# Minibinder Against a Cytophagia DUF4369 Domain: Interface Replacements

The binder covers the edge of a β-sheet and the loops beside it. The middle of this surface is greasy, lined with leucine, isoleucine and phenylalanine. Around it lie charged side chains of both signs and stretches of exposed loop backbone. The target is a DUF4369 domain-containing protein from Cytophagia, and the binder is a 76-residue helical minibinder.

Structures and binding effects here are all model predictions, and experiments might show something different.

Target sequence: MATFSVNKIPLNIFLLMLLAGACKLDRKKEVDRNRFSFKAYADTRTFFQNVRMIYYDREQIGDGMVIAFRFKARPKDTLQFHLQPTIVLNQQTDDALLFLEATQTYDSVNLIIDGQSYLLKDRNRENILEFATIIYEAIMAEKTINLNNQQQLLFQNEDQKENFRKVMSDYYRLTRIF

Starting design: SASTLSPDELFALLDKAQKAVAKLKKKNGGGSDPTPDQVEQAVRPLVQEARDDNPDMSEEEFEQWVQFIARMARGQ

Computed backbone of the complex, before any changes:
Amino acid sequence: MATFSVNKIPLNIFLLMLLAGACKLDRKKEVDRNRFSFKAYADTRTFFQNVRMIYYDREQIGDGMVIAFRFKARPKDTLQFHLQPTIVLNQQTDDALLFLEATQTYDSVNLIIDGQSYLLKDRNRENILEFATIIYEAIMAEKTINLNNQQQLLFQNEDQKENFRKVMSDYYRLTRIF
Amino acid sequence: SASTLSPDELFALLDKAQKAVAKLKKKNGGGSDPTPDQVEQAVRPLVQEARDDNPDMSEEEFEQWVQFIARMARGQ
């Protein structure tokens, strides 16, 4: 009588488990400000282009060396105030910049998170990245984020939070902040 | 060509553009956003100033920067 041995996990299932683990690594709850950077690298750019770029609309600027990436699933309704990070990559210089676009014009944005006020007013690259990172960490900590100037939630649903998180994670990976 | 705005030039330009848009919003009584055409008209001379410092910028690239900065200053 033949005996059966239990087969080991097939290679393709093992690879899928590794990929699922790698996806979990992009969900860090805290971002080290000492690692803040505005430069991409050849390997991180290649990963973004091959794995993540399909989720973005592209706007080419100049001779095609500067590309703005906007998340396809971003909120576009102009009847409510929405913030969305936009990644701008200069492929010649490897400058990787983050902007916060909104569905309504703004001079400043004031958020209330756990009773603390956070203001974005001077929109230089350091202030934008810090402000966007405060939002990212609040999402990861499952904190409520209120717009003080509109007395409303910044995010209306979990999909909007996840979309914001994904763009920030893509930027952090692109710049080796993660 | 490599006639791309540097990060410092880009953020300085955006700061000027956002201030120009805020000024337009005050002219409208503060109750409505400026139209895309109003924003473009306000932004175009600011981008031209940046172009003067970057003489290799083509007319096509200039127009693309005008549209990008105008969109970023509107926030849309």
């Amino acid at each position: 009588m033949a005996t059966f041995s239990v087969n080991k996990i097939p290679l393709n299932i093992f690879l899928l488990m590794l990929l699922a683990g790698a996806c979990k690594l992009d969900r860090k709850k805290e971002v080290d400000r000492n690692r803040f950077s505005f430069k991409a690298y050849a390997d991180t750019r290649t990963f973004f282009q091959n794995v993540r770029m399909i989720y973005y609309d592209r706007e080419q600027i100049g001779d095609g060396m500067v590309i703005a990436f906007r998340f396809k699933a971003r909120p576009k309704d102009t009847l409510q105030f929405h913030l969305q990070p936009t990644i701008v990559l200069n492929q010649q210089t490897d400058d990787a910049l983050l902007f916060l676009e909104a569905t309504q014009t703004y001079d400043s944005v004031n958020l209330i998170i756990d009773g603390q006020s956070y203001l974005l007013k001077d929109r230089n690259r350091e202030n934008i990245l810090e402000f966007a990172t405060i939002i990212y960490e609040a999402i990861m900590a499952e904190k409520t984020i209120n717009l003080n100037n509109q007395q409303q939630l910044l995010f209306q649903n979990e999909d909007q939070k996840e979309n914001f998180r994904k763009v920030m994670s893509d930027y952090y990976r692109l710049t080796r902040i993660f | 060509s490599a006639s791309t705005l540097s990060p410092d030039e880009l953020f300085a330009l955006l700061d000027k553009a956002q201030k120009a848009v805020a000024k337009l919003k005050k002219k409208n009584g503060g109750g409505s956003d400026p139209t895309p055409d109003q924003v473009e008209q306000a932004v175009r001379p600011l981008v031209q100033e940046a172009r003067d410092d970057n003489p290799d910028m083509s007319e096509e690239e200039f127009e693309q920067w005008v549209q990008f900065i105008a969109r970023m200053a509107r926030g849309q």

Two binder helices make most of the contacts. On helix 1, Pro7, Leu10, Phe11 and Leu14 cover the target's Leu97 and Phe99, and Phe11 also reaches Asn124, Arg125 and Ile128. On helix 3, Trp65 and Phe68 sit over the target's Ile61, Arg71 forms a salt bridge with its Glu59, and Met72 lies on Phe99 and Glu101. The binder's C-terminal end runs along the target's Ala102 to Thr105.

Each variant was built on the baseline, the best design so far. A variant predicted to bind more strongly became the new baseline.

## F11Q + Q76N

Phe11, on helix 1, lay against the target's Leu97, Phe99, Asn124, Arg125 and Ile128. Gln76, the last residue, shared a backbone-to-backbone hydrogen bond with Ala102, and its side chain bonded to the backbone of Thr103. The variant is expected to be a weaker binder than the starting design, which remained the baseline. Gln11 bonded to the backbone of Arg123 and touched Asn124 and Arg125, but left Leu97 and Phe99; Asn76 held no steady contact. A polar side chain probably replaces Phe poorly on this greasy patch, though the loss at position 76 may also have counted.

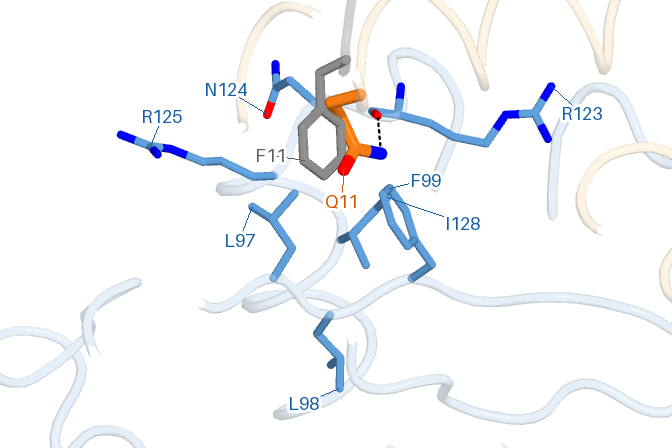
F11Q beside the target's Leu97, Phe99, Arg125 and Ile128, with the old side chain in gray, the new one in orange and target residues in blue. Each close-up shows one of several predicted models, with close polar atoms joined by dashes; the text counts only contacts that most of the models share.

## R74K + Q76S

Arg74, near the end of helix 3, made a hydrogen bond to Thr105 through its own backbone. Gln76 had the contacts with Ala102 and Thr103 described above. Predicted binding is stronger, so both replacements were carried forward. Lys74 and Ser76 themselves made only light contact, with residues around Ala102 and Thr105. Elsewhere, the binder's Asp15 gained a salt bridge with the target's Arg123, while Glu61 and Gln64 lost some packing. The new salt bridge may explain the gain, but the contacts do not show which replacement brought it about.

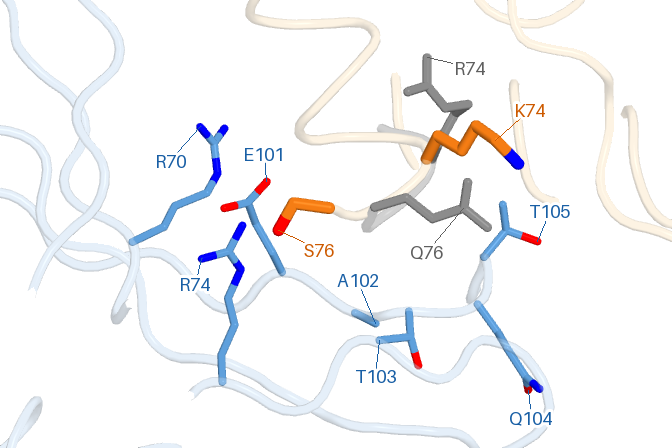
R74K and Q76S beside the target's Ala102, Thr103, Gln104 and Thr105.

## L10F + K19H

Leu10, on helix 1, rested on the target's Phe99. Lys19, on the same helix, was only loosely near Asp107, Lys121, Asp122 and Arg123. A large predicted loss followed, and the baseline stayed as it was. Phe10 contacted Leu97 instead of Phe99, His19 had no steady partner, and the Asp15 salt bridge with Arg123 disappeared. Lys25 did gain a hydrogen bond to the backbone of Thr105. The bulkier Phe may not fit where Leu sat, although K19H could have contributed.

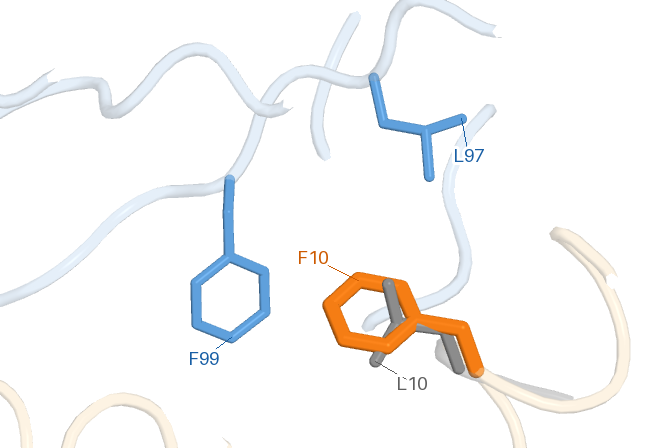
L10F beside the target's Leu97 and Phe99.

## F11A + F68R

Phe11 still had its five target neighbors. Phe68, in the middle of helix 3, covered the target's Glu59, Ile61 and Ala68. The variant is expected to be a far weaker binder and was not kept. The model gave no trustworthy placement of the binder, so new contacts cannot be described. Both replacements remove a large aromatic group from a mostly greasy surface, which is a likely reason for the drop, but their shares cannot be separated.

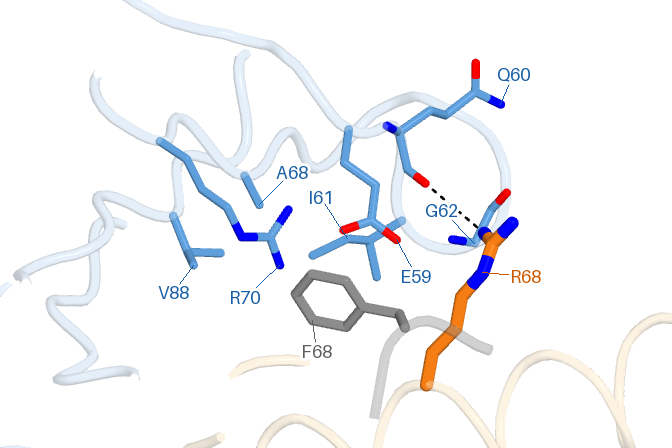
F68R beside the target's Glu59, Ile61, Ala68 and Arg70.

## A2I + K74N

Ala2, in the loop before helix 1, touched the target's Met65. Lys74 lay lightly against Ala102, Gln104 and Thr105. The pair is predicted to weaken binding, so the baseline was unchanged. Ile2 moved to Asp63, Asn74 kept the same light contacts as Lys74, and the Asp15 salt bridge with Arg123 was lost. Greasy Ile is a poor match for a charged Asp, which may account for part of the loss.

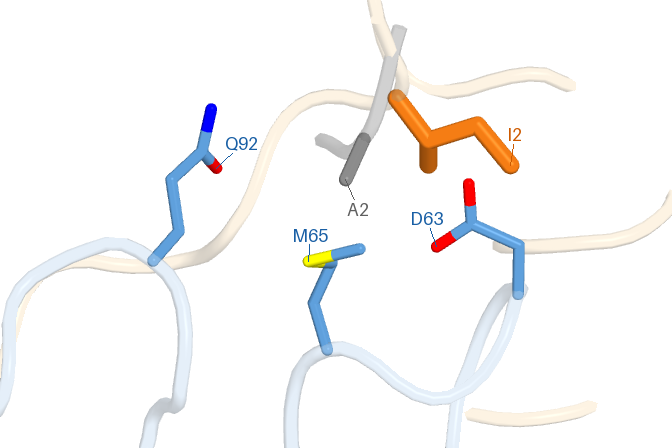
A2I beside the target's Asp63, Met65 and Gln92.

## F11L + K74L

Phe11 again started from its full set of contacts, and Lys74 from its light ones near Thr105. Predicted binding is weaker, and neither replacement was adopted. Leu11 kept Leu97, Phe99 and Arg125 but gave up Asn124 and Ile128; Leu74 still grazed Ala102 and Thr105. The binder's Asp8 gained a salt bridge with Arg125, yet Pro7 lost Leu97 and Leu10 lost Phe99. Leu is smaller than Phe and probably covers less of this patch, though K74L may share the blame.

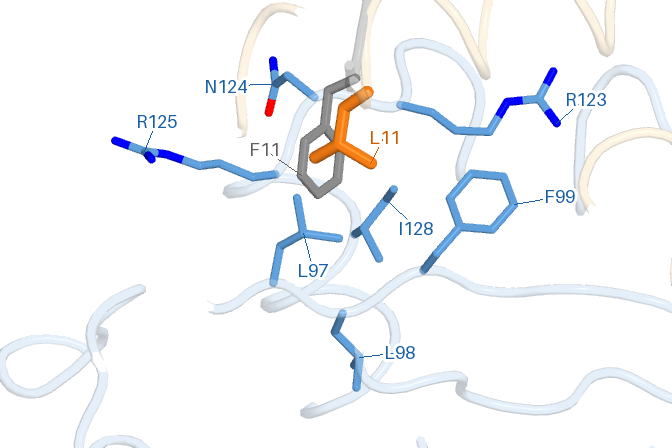
F11L beside the target's Leu97, Phe99, Asn124, Arg125 and Ile128.

## Q64R + M72F

Gln64, on helix 3, used its side chain to bond to the backbone of Gly62. Met72, farther along that helix, lay on the target's Phe99 and Glu101. The variant is expected to be a stronger binder and became the new baseline. Arg64 kept the bond to Gly62 and also covered Ile61, while Phe72 held the same two neighbors as Met72. Gln18 gained a hydrogen bond to Tyr106, and Glu61 and Trp65 gained contact with Gly62. Arg's longer side chain probably helps it cover Ile61, but the gain belongs to the pair.

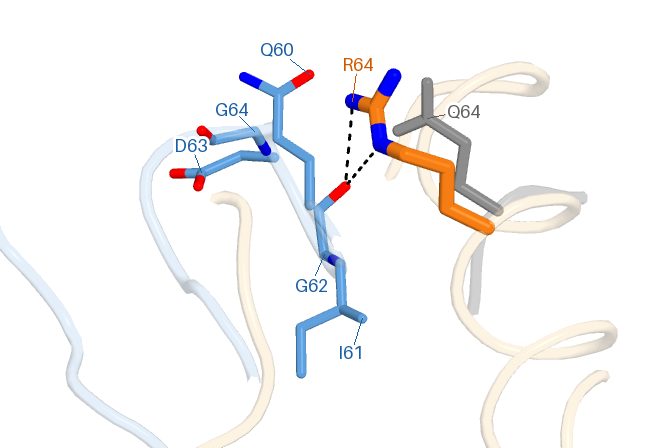
Q64R beside the target's Ile61, Gly62 and Asp63.

## P7S + R71K

Pro7, at the start of helix 1, packed against Asp95 and Leu97. Arg71, on helix 3, held its salt bridge with Glu59 despite the like charge of the target's nearby Arg70. This variant brought a predicted loss, leaving the baseline in place. Ser7 kept both neighbors and added a hydrogen bond to Asp95. Lys71 still touched Glu59, but the salt bridge was gone, as were Gln18's bond to Tyr106 and Glu61's contacts with Gly62 and Asp63. The missing salt bridge is a plausible cause, though P7S is not cleared.

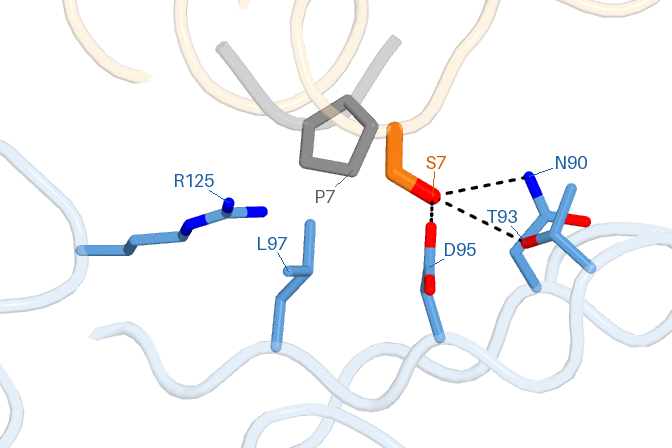
P7S beside the target's Asp95, Leu97 and Arg125.

## L14Y + F72Y

Leu14, on helix 1, sat on Phe99. Phe72, on helix 3, covered Phe99 and Glu101. The two replacements together are predicted to weaken binding, and the baseline stood. Tyr14 added contacts with Arg123 and Ile128, and Tyr72 added Leu100 along with a hydrogen bond to its backbone. However, Gln18 lost its bonds to Tyr106 and Arg123. Those losses may matter, but the contacts as a whole do not clearly explain the result.

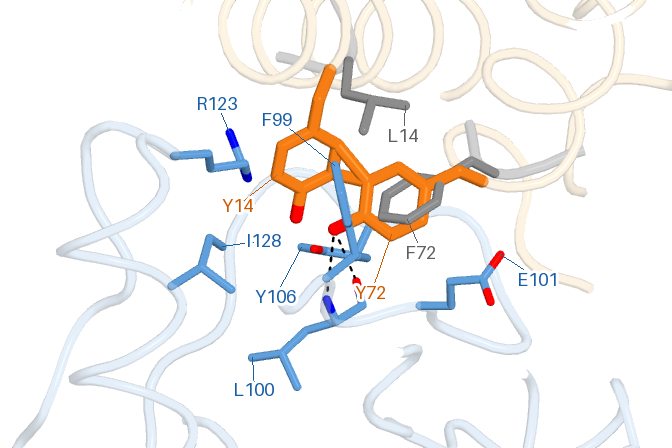
L14Y and F72Y beside the target's Phe99, Leu100, Glu101, Arg123 and Ile128.

## D8S + F68I

Asp8, on helix 1, was just within reach of Arg125. Phe68 covered the target's Ile61 and Ala68. Predicted binding is far weaker, and the variant was dropped. Again the binder could not be placed reliably, so there are no new contacts to compare. Ile is greasy but lacks the broad aromatic ring of Phe, which may be what position 68 needs; the part played by D8S is unknown.

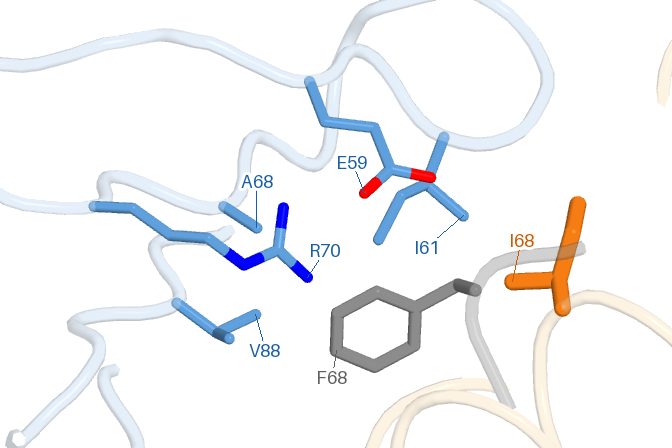
F68I beside the target's Glu59, Ile61, Ala68 and Val88.

## L14F + E61D

Leu14 lay on Phe99, and Glu61, at the start of the helix 3 contact region, touched Gly62 and Asp63. The variant is expected to be a much weaker binder, so neither replacement was retained. Phe14 stayed on Phe99, while Asp61 kept Gly62 but lost Asp63. Gln18's bond to Tyr106 and Arg64's contact with Ile61 also went. Asp is shorter than Glu, which fits the lost contact, but these changes look too small to explain so large a drop.

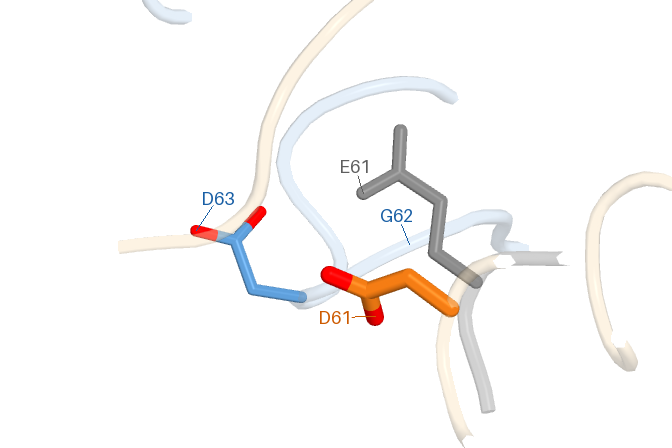
E61D beside the target's Gly62 and Asp63.

## D33N + D56K

Asp33, in the loop after helix 1, only brushed Thr105 in this baseline. Asp56, in another loop, had no steady contact with the target. The pair is predicted to strengthen binding, and both replacements joined the baseline. The Asn33 side chain formed hydrogen bonds to the backbone of Thr103 and Thr105 and lay against Gln104. Lys56 still touched nothing, while the backbone of Ser1 gained a bond to Gln92. Asn's neutral, polar side chain seems well suited to exposed loop backbone, though any indirect effect of D56K remains open.

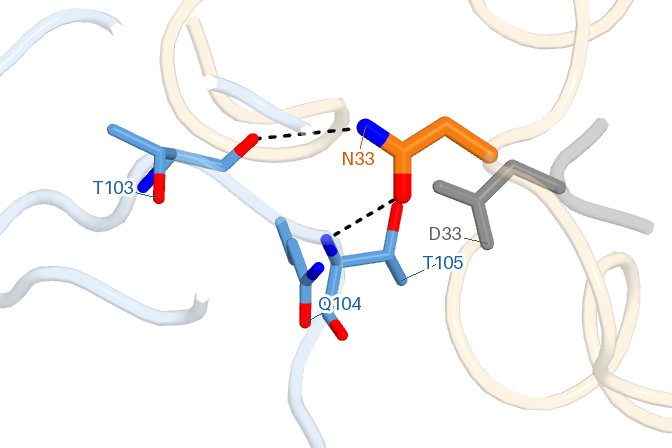
D33N beside the target's Thr103, Gln104 and Thr105.

## F11Q + E40R

Phe11 kept its contacts with Leu97, Phe99, Asn124, Arg125 and Ile128 in the new baseline. Glu40, on helix 2, had no steady contact with the target. A large predicted loss resulted, and the baseline held. With no dependable pose, the new contacts are unknown. As in the earlier variant with this replacement, polar Gln is probably a poor stand-in for Phe on a greasy patch, although E40R was also present.

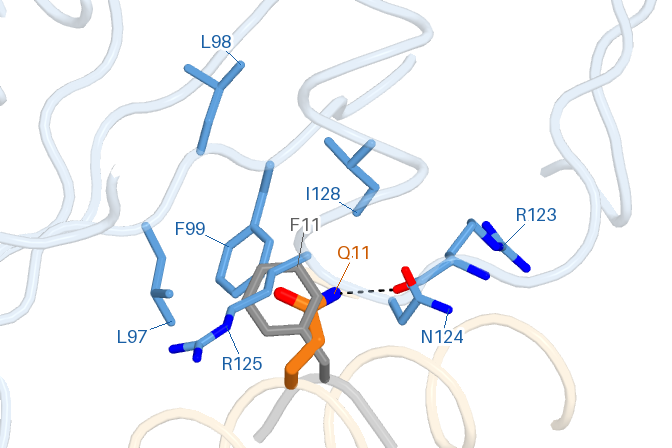
F11Q beside the target's Leu97, Phe99, Arg123, Arg125 and Ile128.

## P34A + R64Y

Pro34, next to Asn33 in the loop, lightly touched Thr105. Arg64 covered Ile61 and Gly62, and its side chain bonded to the backbone of Gly62. The variant is predicted to weaken binding greatly and was set aside. The model was too unsure of the binder's position for contacts to be read. Tyr lacks Arg's long, flexible, charged side chain and may not reproduce its role, but P34A cannot be ruled out.

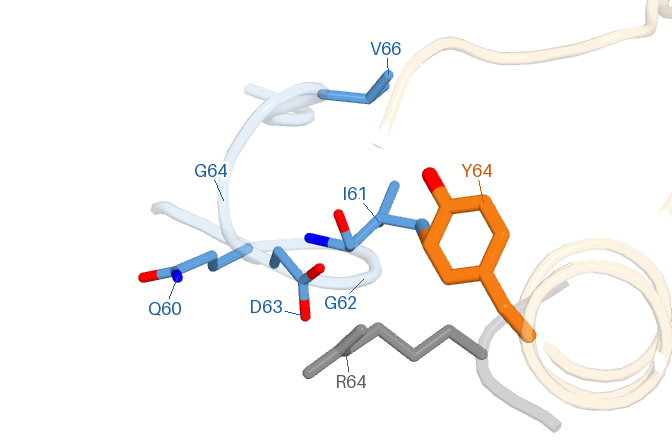
R64Y beside the target's Ile61, Gly62 and Asp63.

## K25M + R71Q

Lys25, toward the end of helix 1, packed against Thr105 and bonded to its backbone through the side chain. Arg71 held the salt bridge with Glu59. The variant is expected to be a far weaker binder, so the baseline was kept. The binder settled in a different pose, where neither Met25 nor Gln71 had a steady target contact. Both replacements remove a positive charge, and neutral Gln cannot form a salt bridge with Glu59, a likely part of the loss.

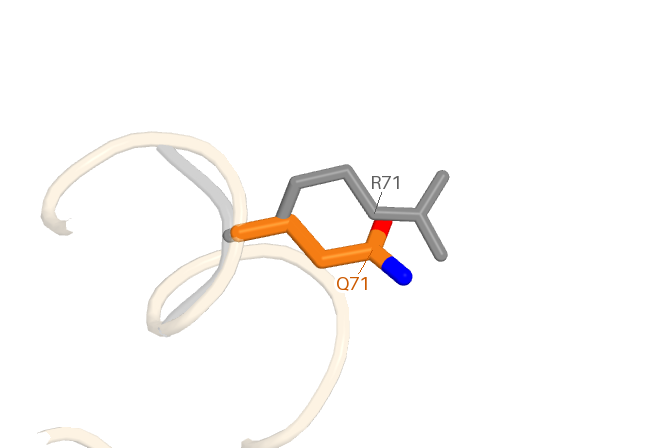
R71Q with the old binder laid onto the new pose, where no target residue is close enough to be drawn.

## Final design

The last baseline was the best design overall. It carries R74K, Q76S, Q64R, M72F, D33N and D56K, and is expected to be a far stronger binder than the starting design.

Final design: SASTLSPDELFALLDKAQKAVAKLKKKNGGGSNPTPDQVEQAVRPLVQEARDDNPKMSEEEFERWVQFIARFAKGS

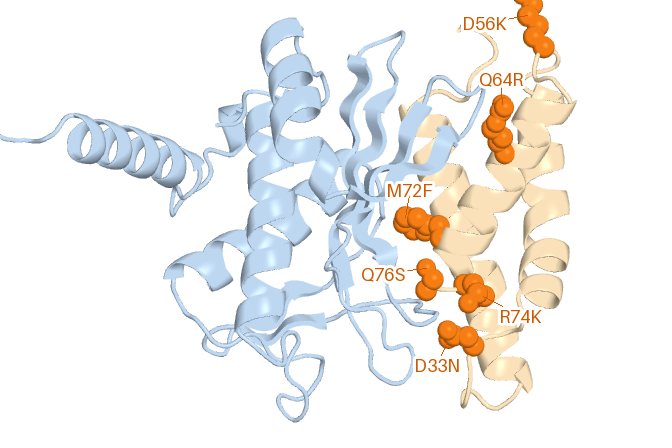
The whole final complex, with the target in pale blue, the binder in pale orange and the side chains that differ from the start as orange spheres.

## What this target wants from a binder

Every variant combined two replacements, so these lessons are what the predictions favor, not isolated effects.

The greasy patch around the target's Leu97 and Phe99 favors large hydrophobic side chains from helix 1. Phe at position 11 is the best-supported choice: variants with Gln, Ala or Leu there were all predicted to be weaker. Leu is favored at positions 10 and 14, since variants with larger aromatics there also lost. Over Ile61 and Ala68, position 68 favors Phe to Arg or Ile.

Near the target's Glu59, position 71 favors Arg, whose salt bridge was absent with Lys or Gln. Position 64 favors Arg, which covers Ile61 and bonds to the backbone of Gly62. Position 72 favors Phe over Phe99 and Glu101; Tyr made more contacts there, yet its variant was predicted to be weaker.

Along Thr103 to Thr105, a neutral polar side chain such as Asn33 suits the exposed backbone, and Lys25 adds another bond there. At the C-terminal end, Lys74 and Ser76 belong to the best design, though their individual value is unproven.

The features to avoid are polar or undersized side chains at position 11, loss of the aromatic ring at 68, and loss of positive charge at 71. Added contacts alone are not a reliable sign of stronger predicted binding.